# Swaps in a minibinder against glutathione gamma-glutamylcysteinyltransferase

The target was glutathione gamma-glutamylcysteinyltransferase from Pentapetalae.

Target sequence: MAIAGLYRRLLPSPPAIEFASSEGKQLFTEAIQSGTMENFYRLISNFQTQSEMTYCGLASLSMVLNALAIDPGRKWKGPWRWFDESMLDYCEPLEEVRARGISFRKLVGLAQCAGAEVQAFRTNQSSIRDFRKYVLRCSTSDDCHLISSYYRGALKQTGAGHYSPIGGYHAGKDMALILDVARFKYPPHWVPLTLLWDAMDRVVDGTTGQRRGFMLISRPHKEPGLLCTLA

Starting binder sequence: SNGLTPEQKEQKMLQEAKDILDMLAEKEFKEIKAENLTKEQIKKDLKTVVKRKKPKVQKLRPRFSPENLQELEEHLEKIKKRLLKRV

Computed backbone of the complex, before any changes:
């Protein structure tokens, strides 16, 4: 009993399909051939591991901001201006995020403060049809990225609420690629889009009473209207 | 050309910006209250929301006279006071 701990948890499969499995590779090949992996390249180039158990929102947002080439406007280390989790302190102290995580609303606000344009939807403000259209739209471009806020238990995974970017889409089987930022815990994996929707739509506990959701993050438009500027 | 003078266009745009700030603040207030926070946490979050809006108002500087930009910032402070009273 010299060393105790978990090297890696076994990914529950089904319902998830591990990205590097034979089936996962086939899904990837088919999704590339369908043109629904265009967002993958920038996201995987910036794929980060969350540094704290409660930093999945910050890690997901850092990936997306860097994939969009948004300038943080200040130095991270040395001469480098780069979004690391430590740079995402605009809205509240990182110590509070370390203790309690970051709410959906606060993550949206943080993305806006970092200079991104954000459209955010809770599941009671949208539909699976609209979600599918947004996933498809983001997967066919590299200028808009989607972060999902979902309940891990719906995927038979351990943990509770989680954030990850969606790294691609398989239209034929209606599956989304989750780039899970808890890389020490689970590898990237495909899940049925309907199951991911259910995972976002589930009321997890009584503390907020709110449903989860997803956010679309893009670069700000040049000469935006008043709403876009003030949002 | 037909239509509004530059001053009339700016006053219309000023009112639109005020209306947008009101709508966004009300949306944010509903979200904050739905998080089941203590009154003190709600007040802290509201102050943070207003603080984050100030740089966004400043981005409108090329579109507004200094006086109208100041009026937008004052409107934002009025929103903060109004929402804090409703906590």
């Amino acid at each position: 009993m010299a060393i105790a701990g978990l090297y890696r948890r076994l990914l529950p499969s089904p319902p998830a399909i591990e990205f590097a499995s034979s089936e996962g590779k086939q899904l990837f090949t088919e999704a590339i051939q369908s043109g629904t992996m265009e967002n993958f390249y920038r996201l995987i180039s910036n794929f980060q591991t969350q540094s704290e158990m409660t930093y999945c929102g910050l890690a997901s947002l850092s990936m997306v901001l860097n994939a969009l080439a948004i300038d943080p406007g200040r130095k991270w280390k040395g001469p480098w201006r780069w979004f690391d989790e430590s740079m995402l302190d605009y809205c509240e102290p990182l110590e509070e995020v370390r203790a309690r995580g970051i709410s959906f609303r606060k993550l949206v606000g943080l993305a806006q403060c970092a200079g991104a344009e954000v459209q955010a939807f809770r599941t009671n403000q949208s539909s699976i049809r609209d979600f599918r259209k947004y996933v498809l739209r983001c997967s066919t471009s590299d200028d808009c990225h989607l972060i999902s806020s979902y309940y891990r238990g719906a995927l038979k995974q351990t943990g509770a609420g989680h954030y990850s970017p969606i790294g691609g889409y398989h239209a034929g089987k209606d599956m989304a690629l989750i780039l899970d930022v808890a890389r020490f815990k689970y590898p990237p994996h495909w899940v049925p889009l309907t199951l991911l929707w259910d995972a976002m739509d589930r009321v997890v506990d009584g503390t907020t009473g709110q449903r989860r959701g997803f956010m679309l993050i893009s670069r700000p438009h040049k000469e935006p209207g008043l709403l876009c500027t003030l949002a | 050309s037909n239509g509004l003078t530059p001053e009339q266009k700016e006053q219309k745009m000023l009112q639109e910006a005020k209306d947008i700030l009101d709508m966004l603040a009300e949306k944010e207030f509903k979200e904050i209250k739905a998080e089941n926070l203590t009154k003190e946490q709600i007040k802290k979050d509201l102050k943070t929301v207003v603080k984050r809006k100030k740089p966004k108002v400043q981005k409108l500087r090329p579109r507004f006279s200094p006086e109208n930009l100041q009026e937008l910032e004052e409107h934002l402070e009025k929103i903060k006071k109004r929402l804090l009273k409703r906590v």

All structures and changes in binding were predicted by computer, and none was measured in the laboratory.

## Binder helices 1 and 2 and the loop between them

Design 1 swapped K to F at position 59, and its predicted binding was about as strong as that of the starting design. An aromatic ring replaced a positive charge on helix 2, but neither version could be placed reliably on the target. The start remained the running best.

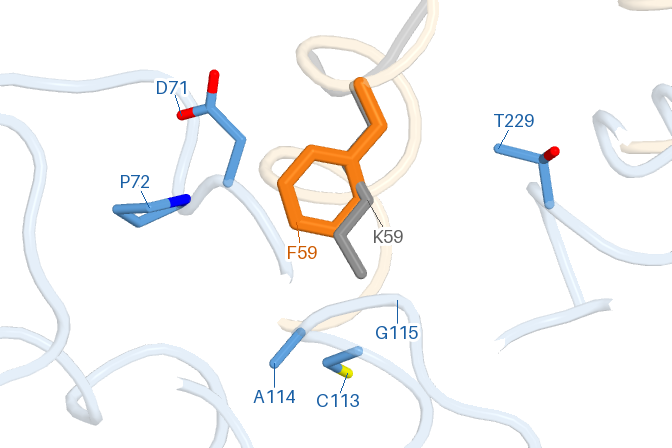
K to F at position 59, with the old side chain in gray, the new one in orange and target residues, including C113, G115 and T229, in blue. These views use one predicted model apiece and draw its polar contacts as dashes; the text follows the consensus of the predictions, so the two can differ.

Design 2, with E to H at position 31 and V to Q at position 49, was predicted to engage the target less strongly than the running best did. Its placement was also uncertain, so no contact could explain the decline.

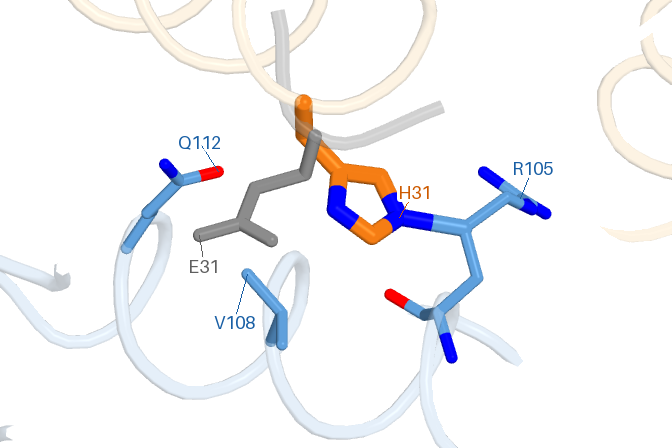
E to H at position 31, with target R105, V108 and Q112.

In design 3, E to Q at position 28 and A to Q at position 34 seemed unfavorable to predicted binding. Helix 1 lost a negative charge and gained amide side chains, again without a dependable binding mode to interpret.

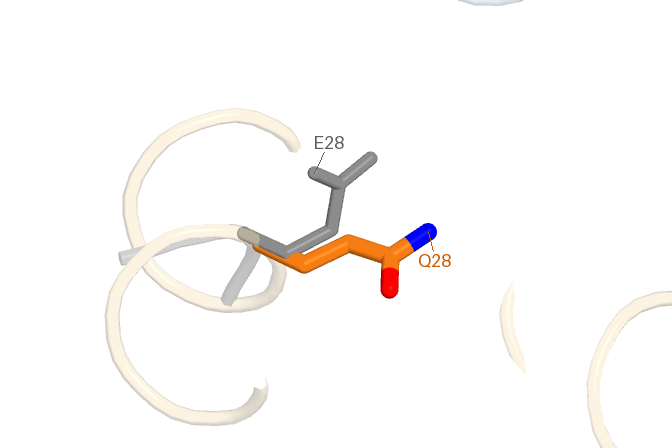
E to Q at position 28, with no target residue near enough to be drawn.

Design 4 combined N to R at position 36, K to R at position 44 and T to Q at position 48, and the computed effect was to reduce binding. These swaps in the loop and helix 2 left the binder's position unresolved.

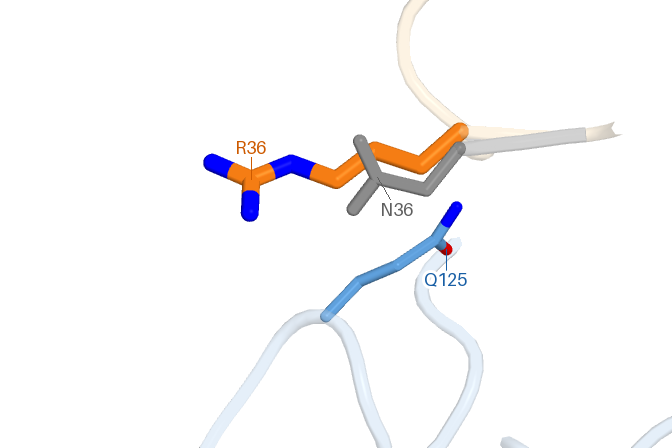
N to R at position 36, with target Q125.

## Along helix 2 and the neighboring helix 1

Design 5, K to R at position 56, was predicted to bind far more strongly than the running best and took its place. The binder now adopted a well-defined position. From helix 2, R56 hydrogen-bonded to the backbone of target Q112 and A231 and rested against target T229 and L230. Both K and R are positive, so the gain probably came from the broad guanidinium group of R, which can donate hydrogen bonds in several directions and bridge separate target segments.

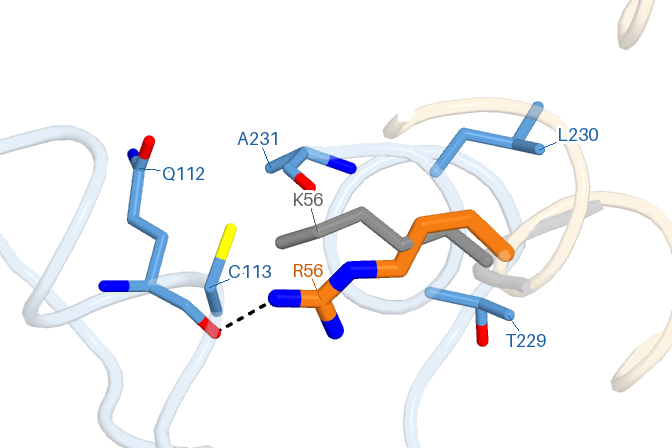
K to R at position 56, with target Q112, C113 and T229 to A231.

When design 6, K to N at position 53, was assessed, its predicted binding was far weaker than that of the running best. Binder K53 had hydrogen-bonded to the backbone of target L230 and A231, and without it the placement became uncertain. The short, neutral N presumably lacked the reach or charge to hold this end of the target chain.

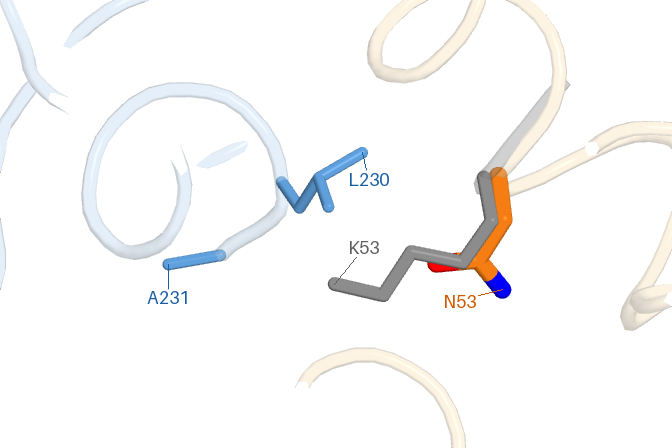
K to N at position 53, overlaid on the earlier complex with target L230 and A231.

Design 7, D to N at position 45, engaged the target far less strongly in the prediction. Binder D45 had formed salt bridges with target R105 and K106, and the similarly sized but neutral N left no reliable binding mode. Those charge pairs apparently outweighed any repulsion from nearby target E92.

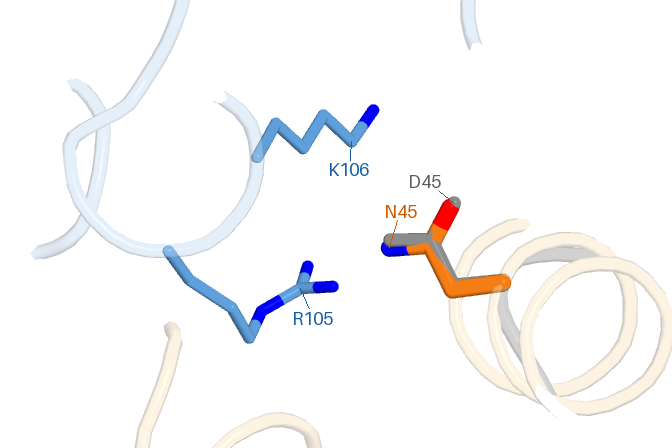
D to N at position 45, overlaid on the earlier complex with target R105 and K106.

In design 8, L to V at position 24, R to D at position 56 and K to Y at position 59 seemed highly unfavorable to predicted binding. Binder L24 had lain against target L227 and L230, while K59 only grazed target T229. The variant had no settled placement. D cannot donate the hydrogen bonds that R56 made, which was a likely cause, although the swaps were not separated.

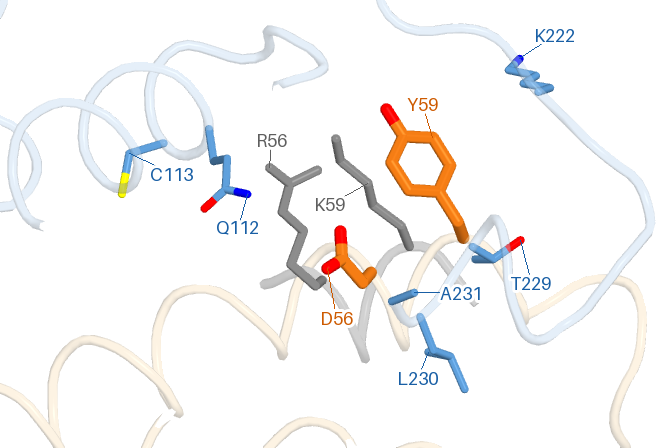
R to D at position 56 and K to Y at position 59, with target residues including Q112, T229 and A231.

Design 9, P to I at position 55, did essentially nothing to predicted binding and was not kept. P55 had made no consistent contact, whereas I55 brushed target C113. Binder R56 gained a hydrogen bond to the backbone of target T229, but binder M13 lost its packing against target L226.

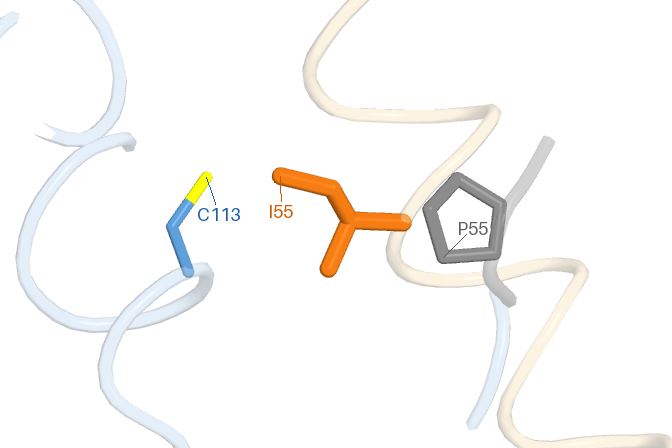
P to I at position 55, with target C113.

Design 10 carried A to V at position 17, I to M at position 32 and V to L at position 57, and seemed in the prediction to bind less strongly than the running best. V17 packed more fully against target L226 and L230 than A17 had, while positions 32 and 57 kept their contacts. Binder K59 settled against target T229, but M13 lost its packing with target L226, as did L60 with target T229 and L230. The added bulk may have displaced existing contacts on this hydrophobic patch.

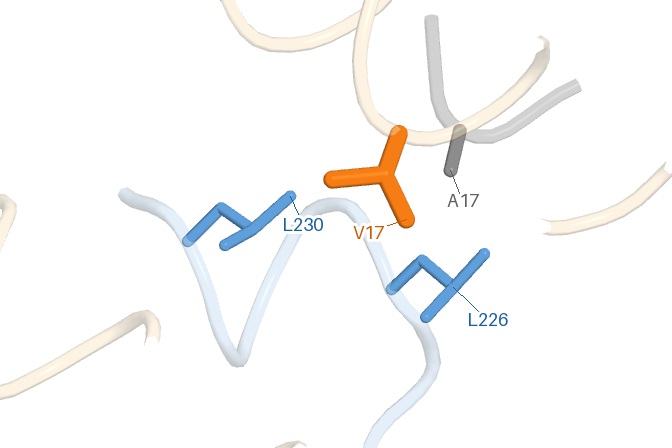
A to V at position 17, with target L226 and L230.

Design 11 joined K to R at position 44, P to I at position 55 and K to F at position 59; its binding was computed to be stronger, and it became the running best. R44 gave up the salt bridge that K44 had made with target E96. However, I55 now nestled against target Y90 and C113, F59 lay on target G115, and binder R56 added packing with target Q112 and a hydrogen bond to the backbone of target C228. Broader nonpolar contact plausibly helped. Each swap had appeared earlier in a design that brought no gain, so the benefit seemed to depend on context.

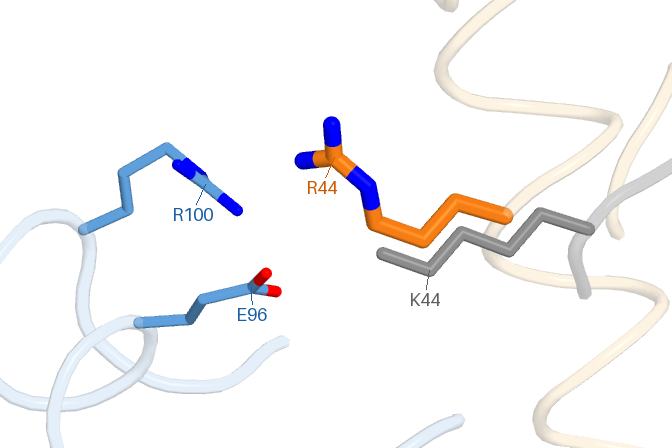
K to R at position 44, with target E96 and R100.

## Across the binder's three helices

Design 12, with A to V at position 25 and E to K at position 71, was predicted to engage the target more strongly than the running best did, and both swaps were carried forward. Neither position, on helices 1 and 3 respectively, made a lasting target contact before or after. Binder D45 no longer sat close to the like charge of target E92, which suggested an indirect effect, but direct contacts did not explain the gain.

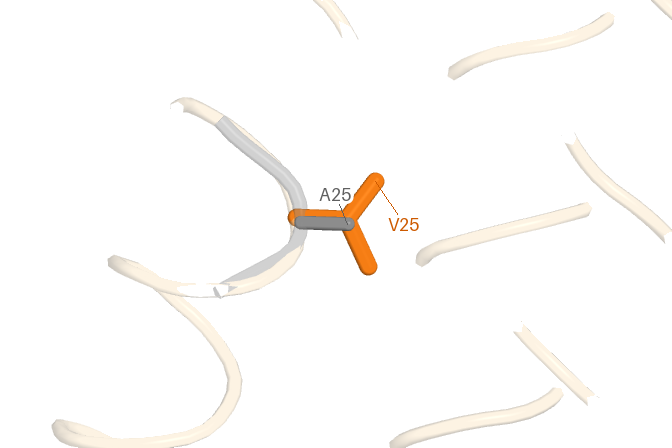
A to V at position 25, with no target residue near enough to be drawn.

In design 13, K to R at position 51, F to H at position 59 and L to Q at position 60 appeared very unfavorable to computed binding. R51 kept its packing with target C91 and added hydrogen bonds to the backbone there and at Y90. Q60 hydrogen-bonded to target T229 but lost the packing of L60 with target L226, which binder R63 now contacted. H59 left target G115, and binder I55 came away from target C113. The new hydrogen bonds apparently could not make up for the lost nonpolar packing.

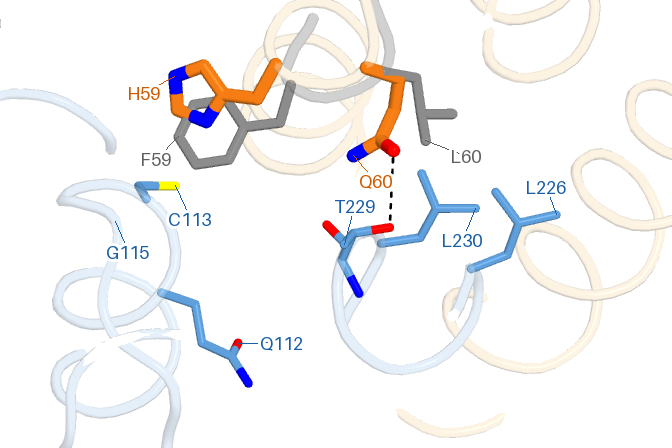
L to Q at position 60 and F to H at position 59, with target residues including G115, L226, T229 and L230.

## The connecting loop and its flanking helices

Design 14 introduced L to F at position 21, I to W at position 32 and E to W at position 35, and the predicted effect was to reduce binding sharply. Binder L21 had packed against target L230 and I32 against target R105. In the loop, E35 had formed a salt bridge with target R105 and leaned on target T208 and Q210. The variant could not be placed reliably, perhaps through crowding, loss of charge or both.

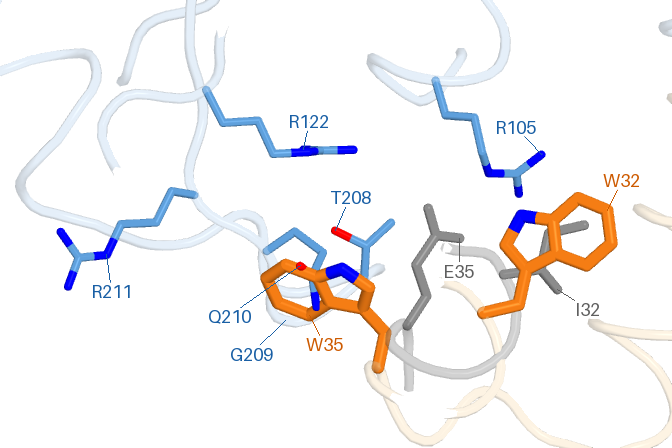
E to W at position 35 and I to W at position 32, overlaid on the earlier complex with target residues including R105, T208 and Q210.

Design 15, E to Y at position 35 alone, was predicted to bind far less strongly than the running best. Y35 made no lasting contact, and binder E28 and I32 also lost their hold on target R105, including a salt bridge from E28. New contacts from binder F59 to target C113 and from binder R63 to target E223 did not compensate.

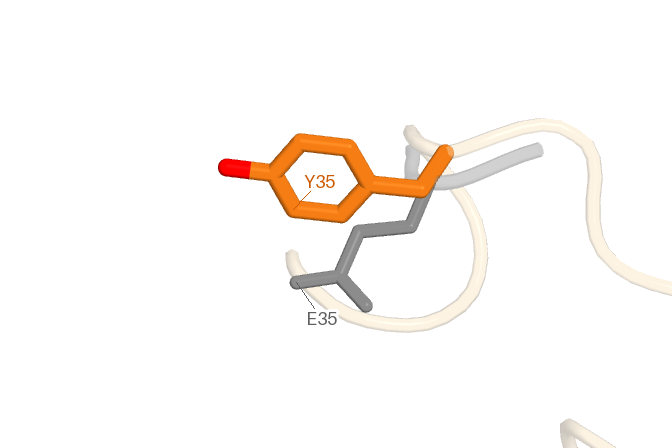
E to Y at position 35, with no target residue near enough to be drawn.

Design 16 paired E to N at position 35 with R to L at position 56, and its computed binding was far weaker. N could not preserve the salt bridge to target R105, nor could the L side chain hydrogen-bond to the target backbone. No dependable binding mode remained, and either loss might have been responsible.

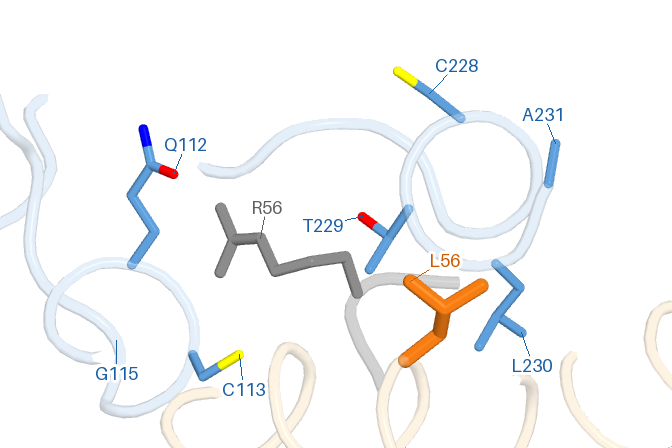
R to L at position 56, with target residues including Q112 and C228 to A231.

Design 17, with K to M at position 53 and V to Y at position 57, was predicted to engage the target less strongly than the running best did. M53 merely brushed target L230 and lost the hydrogen bonds of K53, while Y57 touched that residue as lightly as V57 had. Binder F59 also left target G115, and D45 again approached target E92, although M13 regained target L226. Together with design 6, this suggested that position 53 needed a charged hydrogen-bond donor as well as length.

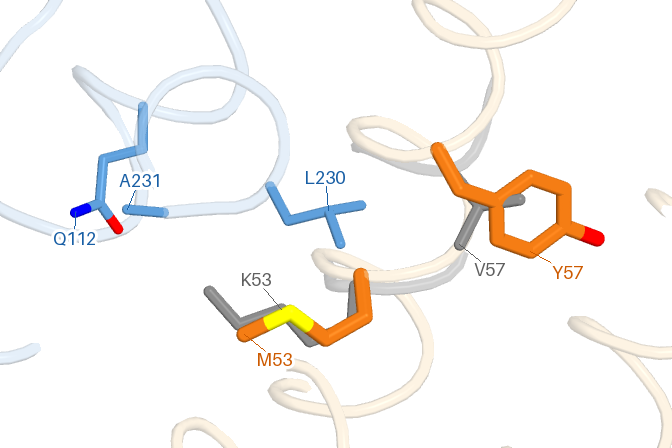
K to M at position 53 and V to Y at position 57, with target Q112, L230 and A231.

In design 18, E to H at position 35 seemed strongly unfavorable to predicted binding. H35 held no consistent contact, the binder shifted, and its E28 and I32 again parted from target R105. As with Y, the missing negative charge probably loosened this whole side of the interface.

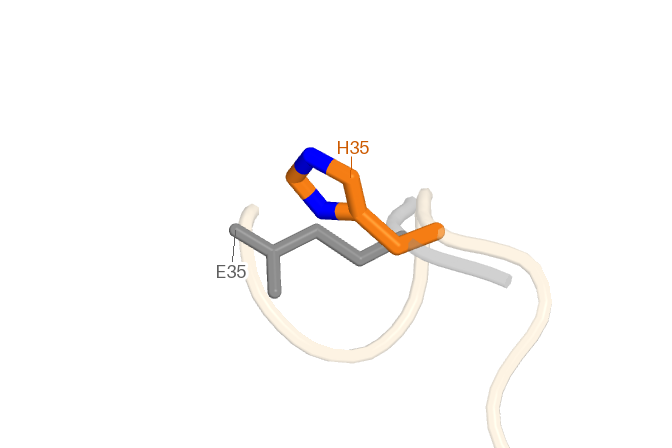
E to H at position 35, with no target residue near enough to be drawn.

## The whole interface

Design 12 was the best overall, with a confidently modelled interface and far better predicted binding than the start. It carried A to V at position 25, K to R at position 44, P to I at position 55, K to R at position 56, K to F at position 59 and E to K at position 71.

Final binder sequence: SNGLTPEQKEQKMLQEAKDILDMLVEKEFKEIKAENLTKEQIKRDLKTVVKRKKIRVQFLRPRFSPENLQKLEEHLEKIKKRLLKRV

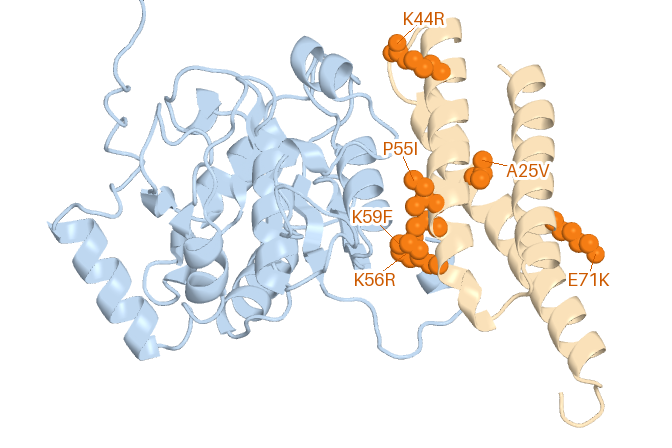
The final complex, with the target in pale blue, the binder in pale orange and the side chains that differ from the start as orange spheres.

The predictions favored long, positive hydrogen-bond donors facing the target backbone: R at binder position 56, bridging target Q112 and the C228 to A231 segment, and K at position 53. They also favored negative side chains, E35 and D45, at the basic patch formed by target R105 and K106. Single swaps supported each of these positions, and binder E28 and I32 added contacts with R105.

Around these polar anchors, the predictions favored nonpolar packing, although that evidence came from contacts and combined swaps. Binder I20, L21, L24, L60 and F64 covered the patch of target L226, L227 and L230, while I55 and F59 reached target Y90, C113 and G115. The predictions argued against removing the charge at positions 35 or 45, replacing K53 or R56 with shorter or nonpolar side chains and, more tentatively, enlarging the helix 1 contact residues or making positions 59 and 60 polar.